# Side-chain swaps in a minibinder against an archaeal HEAT repeat protein

The target is a HEAT repeat domain-containing protein from Archaea.

Target sequence: MSKKDFIPDPKKNPYRIRNSPQSPNNPGNPEFIDFNTQRVCPSCGGIIKISHNFCKYCGVDLSLIEAIGTADEISKQIAITAVTDTDAEVRKEAVDTIGNFGDTKALGVLTYVLLHDPDPEVRKEAADELGDLHHPYSLDALAKALKDKSPEVRKEAIEGLKKIKKKVKDKKMEKGKASERGKVGDKEEEDKEKKEKKEKEKKEKDKEEKDKEKDDLEDKNEEEYLL

Starting minibinder sequence: NDEDLTDDDIDELMNGTMYPDREGPTDEQKEEIARNLNLTLEQYEQIKRVVDELIASGRLRIPRNREDLRRARRVLRRLVREIRQQ

The two are predicted to dock like this:
Amino acid sequence: MSKKDFIPDPKKNPYRIRNSPQSPNNPGNPEFIDFNTQRVCPSCGGIIKISHNFCKYCGVDLSLIEAIGTADEISKQIAITAVTDTDAEVRKEAVDTIGNFGDTKALGVLTYVLLHDPDPEVRKEAADELGDLHHPYSLDALAKALKDKSPEVRKEAIEGLKKIKKKVKDKKMEKGKASERGKVGDKEEEDKEKKEKKEKEKKEKDKEEKDKEKDDLEDKNEEEYLL
Amino acid sequence: NDEDLTDDDIDELMNGTMYPDREGPTDEQKEEIARNLNLTLEQYEQIKRVVDELIASGRLRIPRNREDLRRARRVLRRLVREIRQQ
Repeated sequence: MSKKDFIPDPKKNPYRIRNSPQSPNNPGNPEFIDFNTQRVCPSCGGIIKISHNFCKYCGVDLSLIEAIGTADEISKQIAITAVTDTDAEVRKEAVDTIGNFGDTKALGVLTYVLLHDPDPEVRKEAADELGDLHHPYSLDALAKALKDKSPEVRKEAIEGLKKIKKKVKDKKMEKGKASERGKVGDKEEEDKEKKEKKEKEKKEKDKEEKDKEKDDLEDKNEEEYLL
Repeated sequence: NDEDLTDDDIDELMNGTMYPDREGPTDEQKEEIARNLNLTLEQYEQIKRVVDELIASGRLRIPRNREDLRRARRVLRRLVREIRQQ
């Protein structure tokens, strides 16, 4: 009996792959993944439909996160190479290449490689590329990699987390500096913007406290509401 | 019981109804979701209207985390069961 009975026929659907063996903690683990209709949640790694606007496993909003299945054929082929090629060096170069796409289409595939690739150098490369993409959704994936068996992957995950946090901090400082260096005639508008921002932050804090109270109350009222 | 309401069918309904300012499902997708829940399309739209009202009043929110998912599933299961009984 040939092992090819367990491997999808590439000529029929080259984007349908056999999923990696599972850790008990990995949500959404189908035996096969079809990258034309499914995607990897870039935050939790769960396998979900491309049509879903949020991840049914962790709840993150996916409406602005592009799926690799919507990419051009060349980009999809490189992504499939990153997950399926038998040679680790080829997978590593494919990972580097899809990371250089610079858009959200890479996030899910890189997360999949980080969580599942058997080779620590390939997982390390995925962590590096996720860090370089600076997307906040990669924080949870990189945090999972802090428990990777390879110390080099763990080190790279720390570096990626730092890159993402530094980028957010630098954007805030550039915005503040540009606003302060702005035209003198715009100082009154700048002061209004800062006041509105401060009021908005206070409202968010008050809303968070209110939402916590509402969540507790809604758990009770949800039962009563539907009776 | 899995014969009445599976998690997968409820999750499809959740994604099909909780998108008030985003691209929603196609008519074909709505029909499939309704069929899998043993609902007519009219009953599906009734659930959509109730969900929209719950979101607008702050009694339900589009999921952002696991707790939101759990609550949304609970609400949707009850709505489906009530609508089926009409």

All structures and effects on binding described here are computed predictions, not measurements.

## The binder's loops and the helices beside them

The first variant combines Y19S and R64N, and predicted binding is essentially unchanged. Both swaps lie in binder loops. Tyr19 only grazes target Asn53, whereas serine hydrogen-bonds to it. Arg64 lies loosely along target Cys58 to Val60, whereas Asn64 bonds to the target backbone at Gly59 and Asp61. The pose shifts, the added bonds bring no net gain, and the start remains the running best.

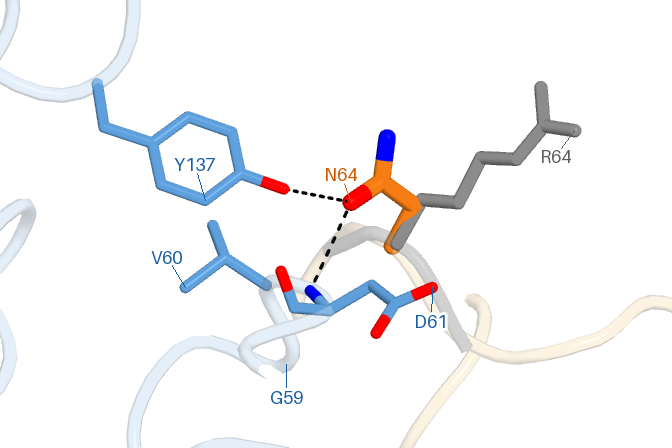
R64N near target Gly59, Val60 and Asp61, with the old binder overlaid on the new pose (old side chain gray, new orange, target blue). Dashes in these pictures mark polar contacts in a single prediction; the discussion ignores those that don't recur across predictions.

With I47L, R59Q, N65S and R78Q, the design ranks far worse. In the running best, binder Arg59 rests against target Tyr225, and binder Arg78 against target Glu223 and Leu226. Binder Asn65 skims target Cys58 and Gly59, while Ile47 in helix 3 has no lasting partner. The variant cannot be placed reliably, so the loss cannot be traced to one swap.

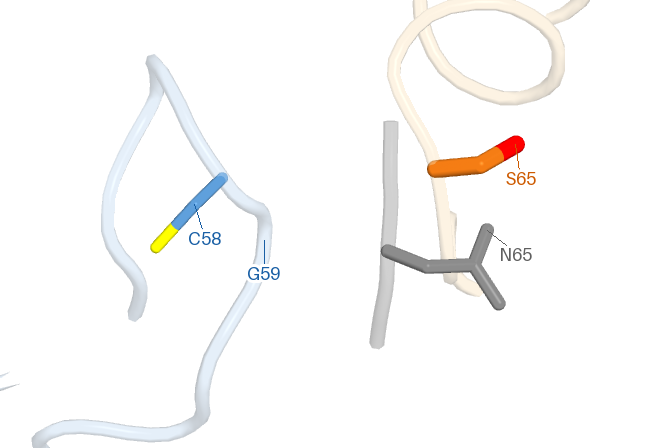
N65S beside target Cys58 and Gly59, overlaid on the earlier pose.

The combination of N15E, P63E, N65A and R78S is strongly disfavored by the calculation. Asn15, in binder helix 1, originally hydrogen-bonds to target His52 and the Asn53 backbone, and binder Pro63 leans on target Phe54. No dependable pose emerges. Placing carboxylates near backbone oxygens and an aromatic ring could be costly, although the four swaps are not separated.

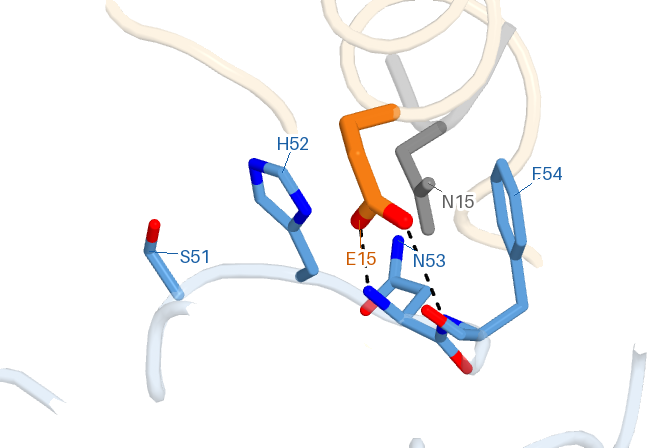
N15E with target Ser51, His52, Asn53 and Phe54.

A variant carrying L54F and R73I is expected to be a much weaker binder. Beforehand, Leu54 in binder helix 3 contacts target Tyr225, and Arg73 in helix 4 hydrogen-bonds to the backbone of target Lys56. An isoleucine side chain cannot supply that bond, which may contribute, but the pose is uncertain and the bulkier phenylalanine could also be responsible.

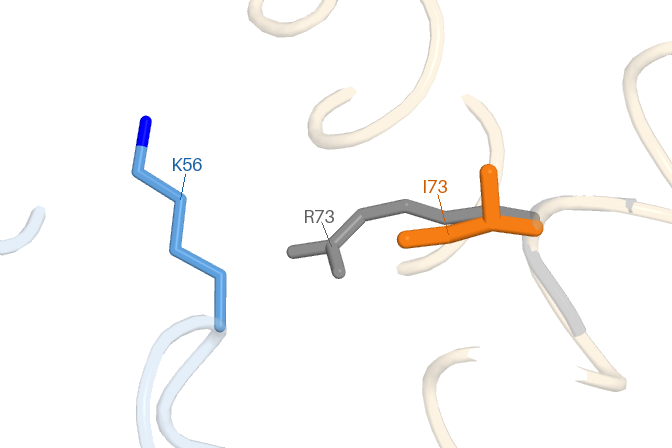
R73I beside target Lys56, overlaid on the earlier pose.

Together, D11Q, R66L, R71K and R73F leave predicted binding about the same. As the pose shifts, binder position 11 leaves target Lys56 for His52 and Phe54, bonding to the latter's backbone. In helix 4, the bond from Arg66 to the target Tyr57 backbone gives way to a main-chain bond between Leu66 and target Cys58. Position 71 loses its salt bridge to target Glu218, and position 73 disengages. Gains and losses may cancel, and the start is retained.

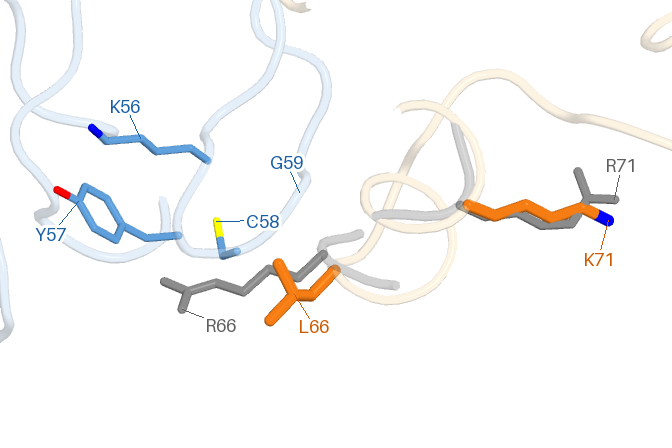
R66L and R71K with target Lys56 to Gly59, the old binder overlaid on the new pose.

The variant with D21H and N65S ranks better and becomes the running best. Binder loop residue Asp21 has no stable contact, but histidine reaches target Ser63 and Leu64. Ser65 stays as peripheral as the asparagine it replaces. In the shifted pose, binder Asn15 gains a bond to the target Phe54 backbone, and binder Met18 engages target Asn53 and Phe54. The histidine ring plausibly adds useful contact surface, though neither swap is tested alone.

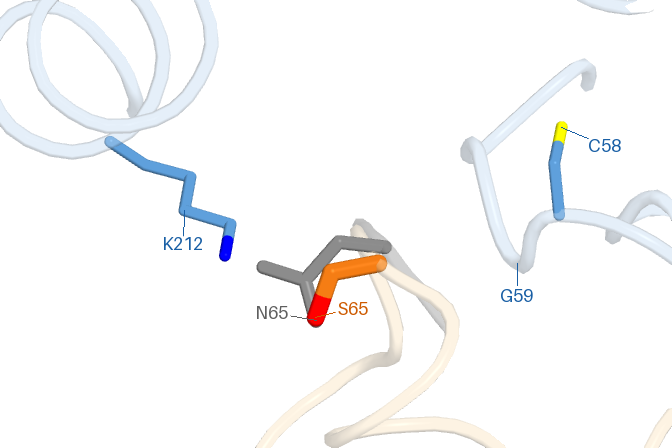
N65S with target Cys58, Gly59 and Lys212, the old binder overlaid on the new pose.

## Around target His52, Asn53 and Phe54

N15L alone sharply reduces predicted binding. Binder Asn15 sits against target His52 while bonding to the backbone of Asn53 and Phe54, and the leucine variant has no trustworthy pose. Leucine is similar in size but nonpolar, which suggests that this exposed stretch of target backbone needs a compact hydrogen-bonding partner.

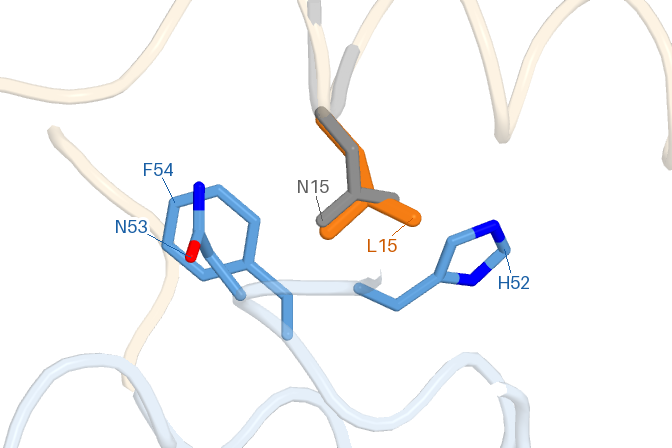
N15L with target His52, Asn53 and Phe54, overlaid on the earlier pose.

The calculation strongly disfavors the set N15S, H21F, P63Y and D68G. It alters binder Asn15 along with His21, which meets target Ser63 and Leu64, and Pro63, which meets target Phe54. Binder Asp68 has no regular partner, but glycine there could loosen helix 4. With the placement unresolved, any of these changes might be at fault.

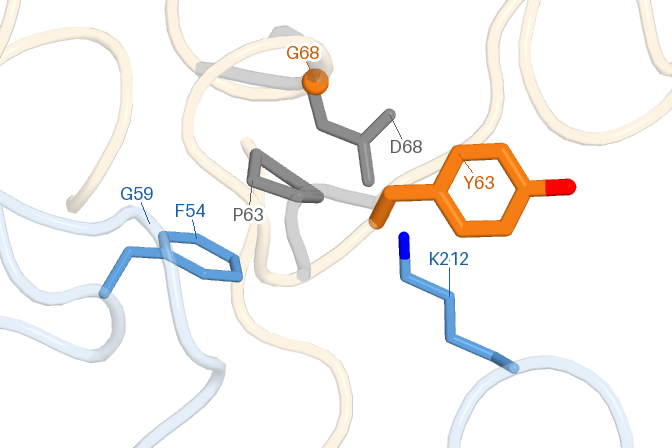
P63Y and D68G with target Phe54, Gly59 and Lys212, overlaid on the earlier pose.

With D2E, R59Q, I62V and R78Q, the design is expected to be a stronger binder, and all four swaps are carried forward. Only binder loop position 62 consistently touches the target, where the smaller valine keeps isoleucine's nonpolar contact with Phe54. Binder Arg59 and Arg78 have already lost their starting contacts in the running best. The contacts do not explain the gain. R59Q and R78Q, like N65S, appeared earlier in a disfavored variant, so a poor combination need not rule out its members.

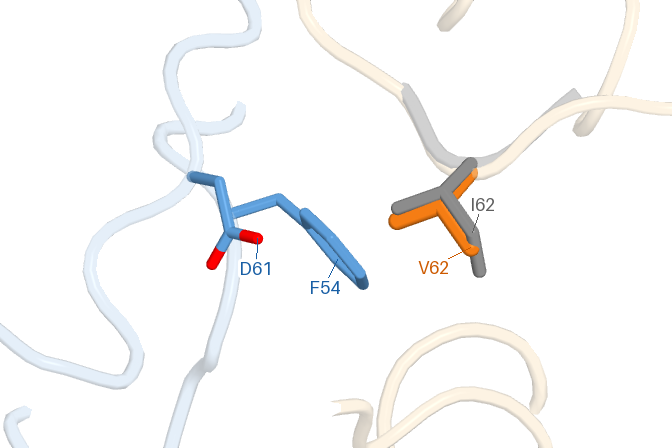
I62V with target Phe54 and Asp61, the old binder overlaid on the new pose.

## Target Lys49 and the loop that follows it

Pairing E12F with R64F makes the design rank far worse. Glu12 in binder helix 1 forms a salt bridge with target Lys49 and a hydrogen bond with His52. Binder Arg64 pairs its backbone with target Gly59 and also reaches Glu224. Phenylalanine offers neither charge nor side-chain hydrogen bonds, a possible reason why no reliable pose is found.

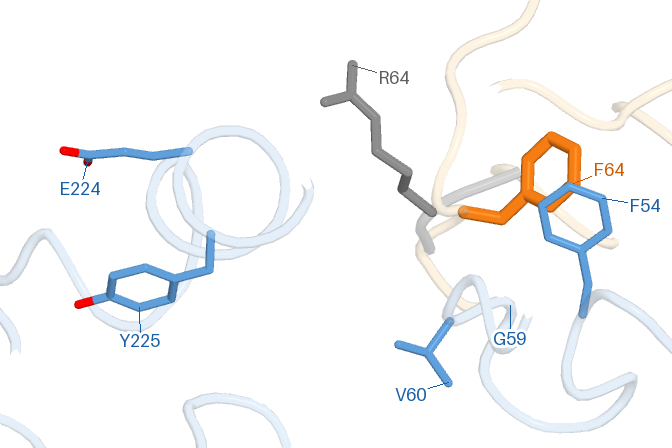
R64F with target Phe54, Gly59, Val60, Glu224 and Tyr225.

Predicted binding is greatly reduced by the single swap Y19G. Tyrosine and glycine alike only brush target Asn53. Elsewhere, binder Leu69 gains contact with target Cys58, and binder Glu12 loses its close fit against target His52. These small changes hardly account for the drop. Glycine may instead make the binder loop too flexible, a cost that the serine tolerated in the first variant would largely avoid.

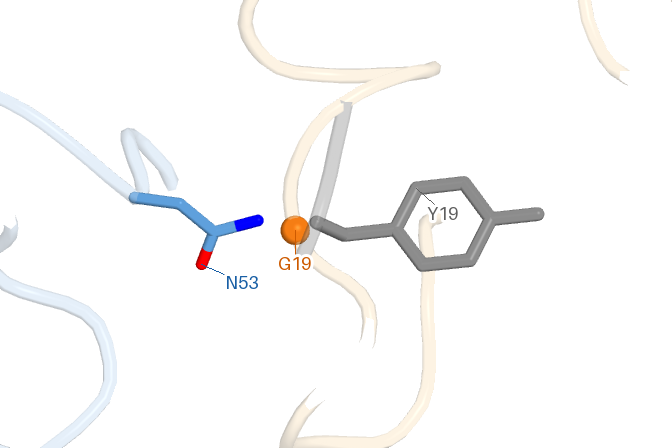
Y19G beside target Asn53.

The variant bearing M18K and S65D is heavily disfavored. Met18 in binder helix 1 lies against target Phe54 and bonds through its backbone to Asn53, while binder Ser65 sits at the fringe of target Cys58 and Gly59. The variant's pose is unresolved. Both swaps introduce charge next to uncharged target residues, and either could be poorly accommodated.

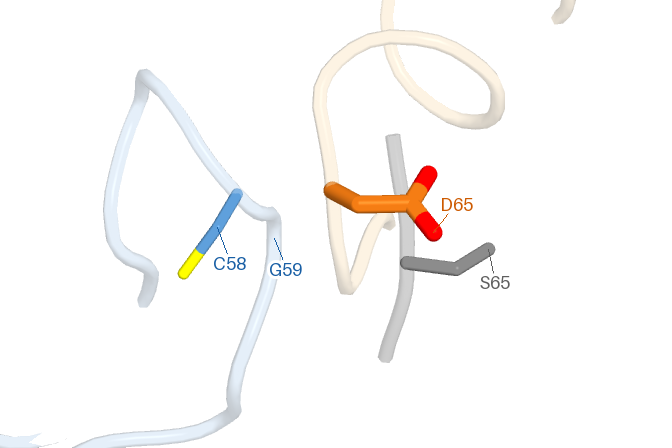
S65D with target Cys58 and Gly59, overlaid on the earlier pose.

E12R together with R66N is expected to give a far weaker binder. The first swap reverses the charge facing target Lys49. The second shortens binder Arg66, which bonds to the target backbone at Tyr57 and Cys58. Repulsion from the lysine is a reasonable inference, and both variants lacking Glu12 fare badly, but neither isolates that position or yields a dependable structure.

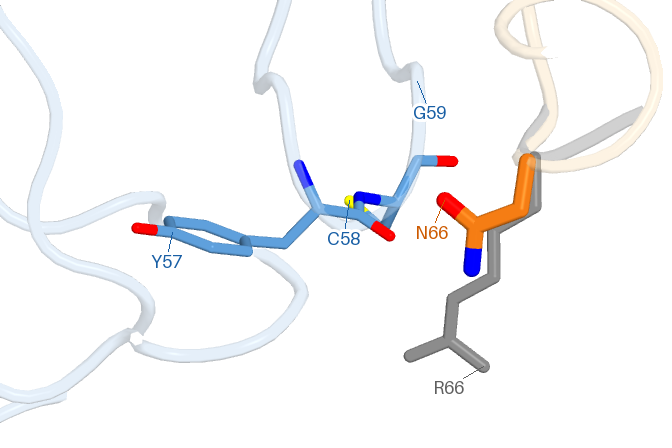
R66N with target Tyr57, Cys58 and Gly59, overlaid on the earlier pose.

## Binder helix 1 and its neighbors at the interface

On its own, N15Y ranks far worse. Like asparagine, the tyrosine contacts target His52 and bonds to the Phe54 backbone. It adds hydrogen bonds to target His52 and the Lys56 backbone, but gives up the one to the Asn53 backbone. Hydrogen bonding as such therefore seems insufficient, and the short reach and geometry of the amide may be what suits this site.

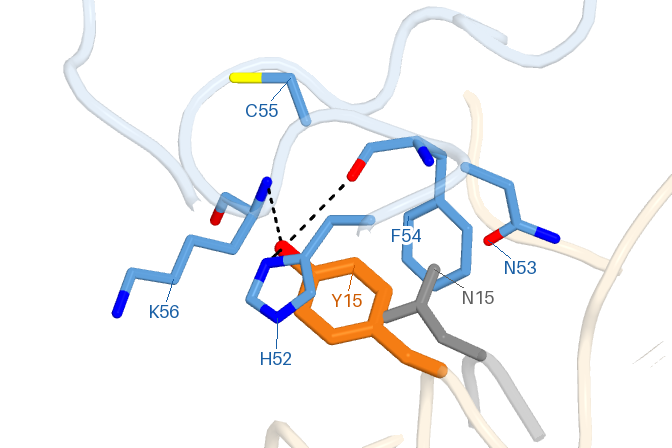
N15Y with target His52 to Lys56.

Swapping in Y19H and P20L lowers predicted binding substantially. Binder position 19 remains marginal to target Asn53. Binder Pro20 rests on target Phe54, whereas leucine leaves that ring and only skirts Asp61. Losing proline's contact and its restraint on the loop may outweigh a new contact between binder Asp11 and target Lys56, although the histidine could share the blame.

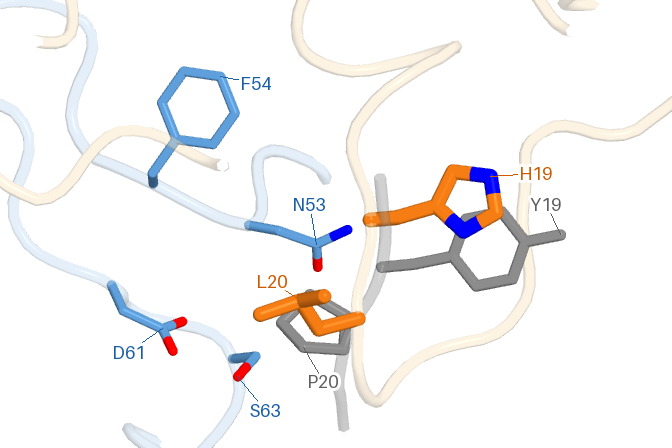
Y19H and P20L with target Asn53, Phe54, Asp61 and Ser63.

T17A is favored by the calculation and joins the running best. Neither threonine nor alanine at this helix 1 position holds a contact with the target. Alanine's greater helix propensity may steady the helix, which would be an indirect benefit. Elsewhere, binder Arg64 gains a salt bridge with target Asp61. Binder Glu12 loses its close fit against target His52, as with Y19G and N15Y, so that loss is unlikely to explain their results.

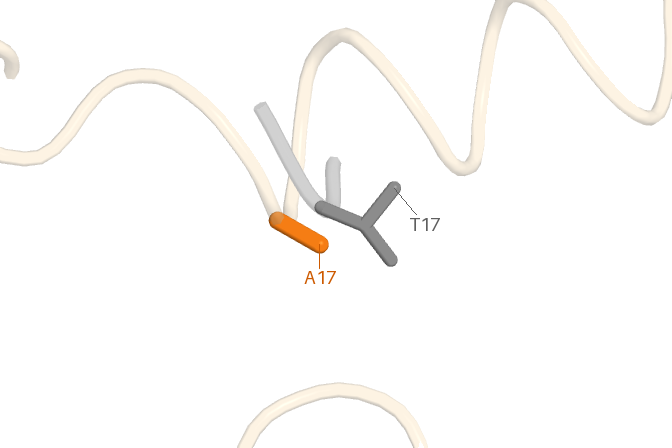
T17A, with no target residue near enough to be drawn.

The pair D11E and L69I greatly reduces predicted binding. Binder Asp11 contacts target Phe54, while the longer glutamate instead forms a salt bridge with Lys56. Isoleucine in helix 4 keeps leucine's contacts with target Phe54, Lys56 and Gly59. However, binder Arg73 loses its bond to the Lys56 backbone, and binder Arg22 no longer lies against target Asn53. The new salt bridge may come at its neighbors' expense, or the β-branched isoleucine may suit the helix less well.

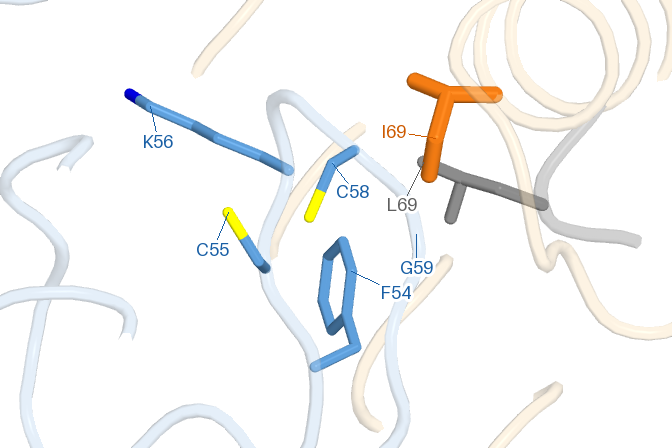
L69I with target Phe54, Cys55, Lys56, Cys58 and Gly59.

A variant with N15S and R64M ranks far below the running best. In a shifted pose, serine preserves the bonds of binder Asn15 to the target backbone at Ser51 and Asn53. Methionine loses the salt bridges of binder Arg64 to target Asp61 and Glu224, along with the main-chain bond to Gly59. Binder Arg22 and Arg66 also lose bonds to the target backbone. Removing the positive charge is a plausible cause, but a cost from serine cannot be excluded.

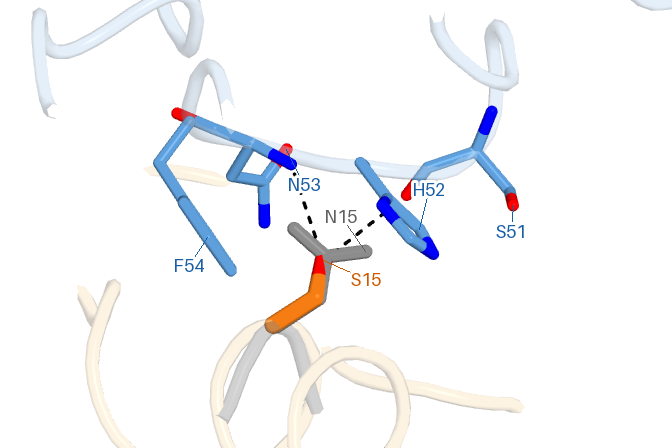
N15S with target Ser51 to Phe54, the old binder overlaid on the new pose.

## The interface as a whole

The best design overall is the T17A variant, which also carries D2E, D21H, R59Q, I62V, N65S and R78Q. It ranks far better than the start, and its interface is predicted with confidence.

Final minibinder sequence: NEEDLTDDDIDELMNGAMYPHREGPTDEQKEEIARNLNLTLEQYEQIKRVVDELIASGQLRVPRSREDLRRARRVLRQLVREIRQQ

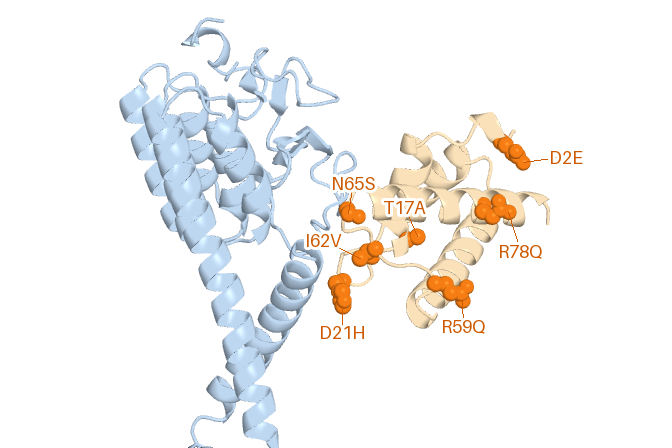
The final complex, with the target pale blue, the binder pale orange and side chains that differ from the start as orange spheres.

The predictions favor a binder that surrounds target Phe54 and hydrogen-bonds to the exposed backbone of the loop from Ser51 to Ser63. Binder Asp11, Met14, Tyr19 and Leu69 enclose the ring, largely with nonpolar surface. Binder Arg22 and Arg73 bond to the target backbone, as do the main chains of Arg64 and Arg66. The clearest preference is for a small amide at binder position 15, where leucine and tyrosine are each strongly disfavored on their own.

Around this core, the predictions favor complementary charges: an acid at binder position 12 facing target Lys49, and arginine at 64 facing target Asp61 and Glu224. That evidence comes from combined swaps, and a variant with asparagine at 64 is tolerated before those salt bridges form. Away from the contact surface, alanine is favored over threonine at binder position 17.

The calculations argue against glycine at binder position 19 and, less directly, against hydrophobic residues at 12 or 64, added charge at 18, 63 or 65, and replacing Pro20. They also caution against trading existing contacts for new hydrogen bonds or salt bridges, since several variants gain such bonds and still rank no better, or far worse.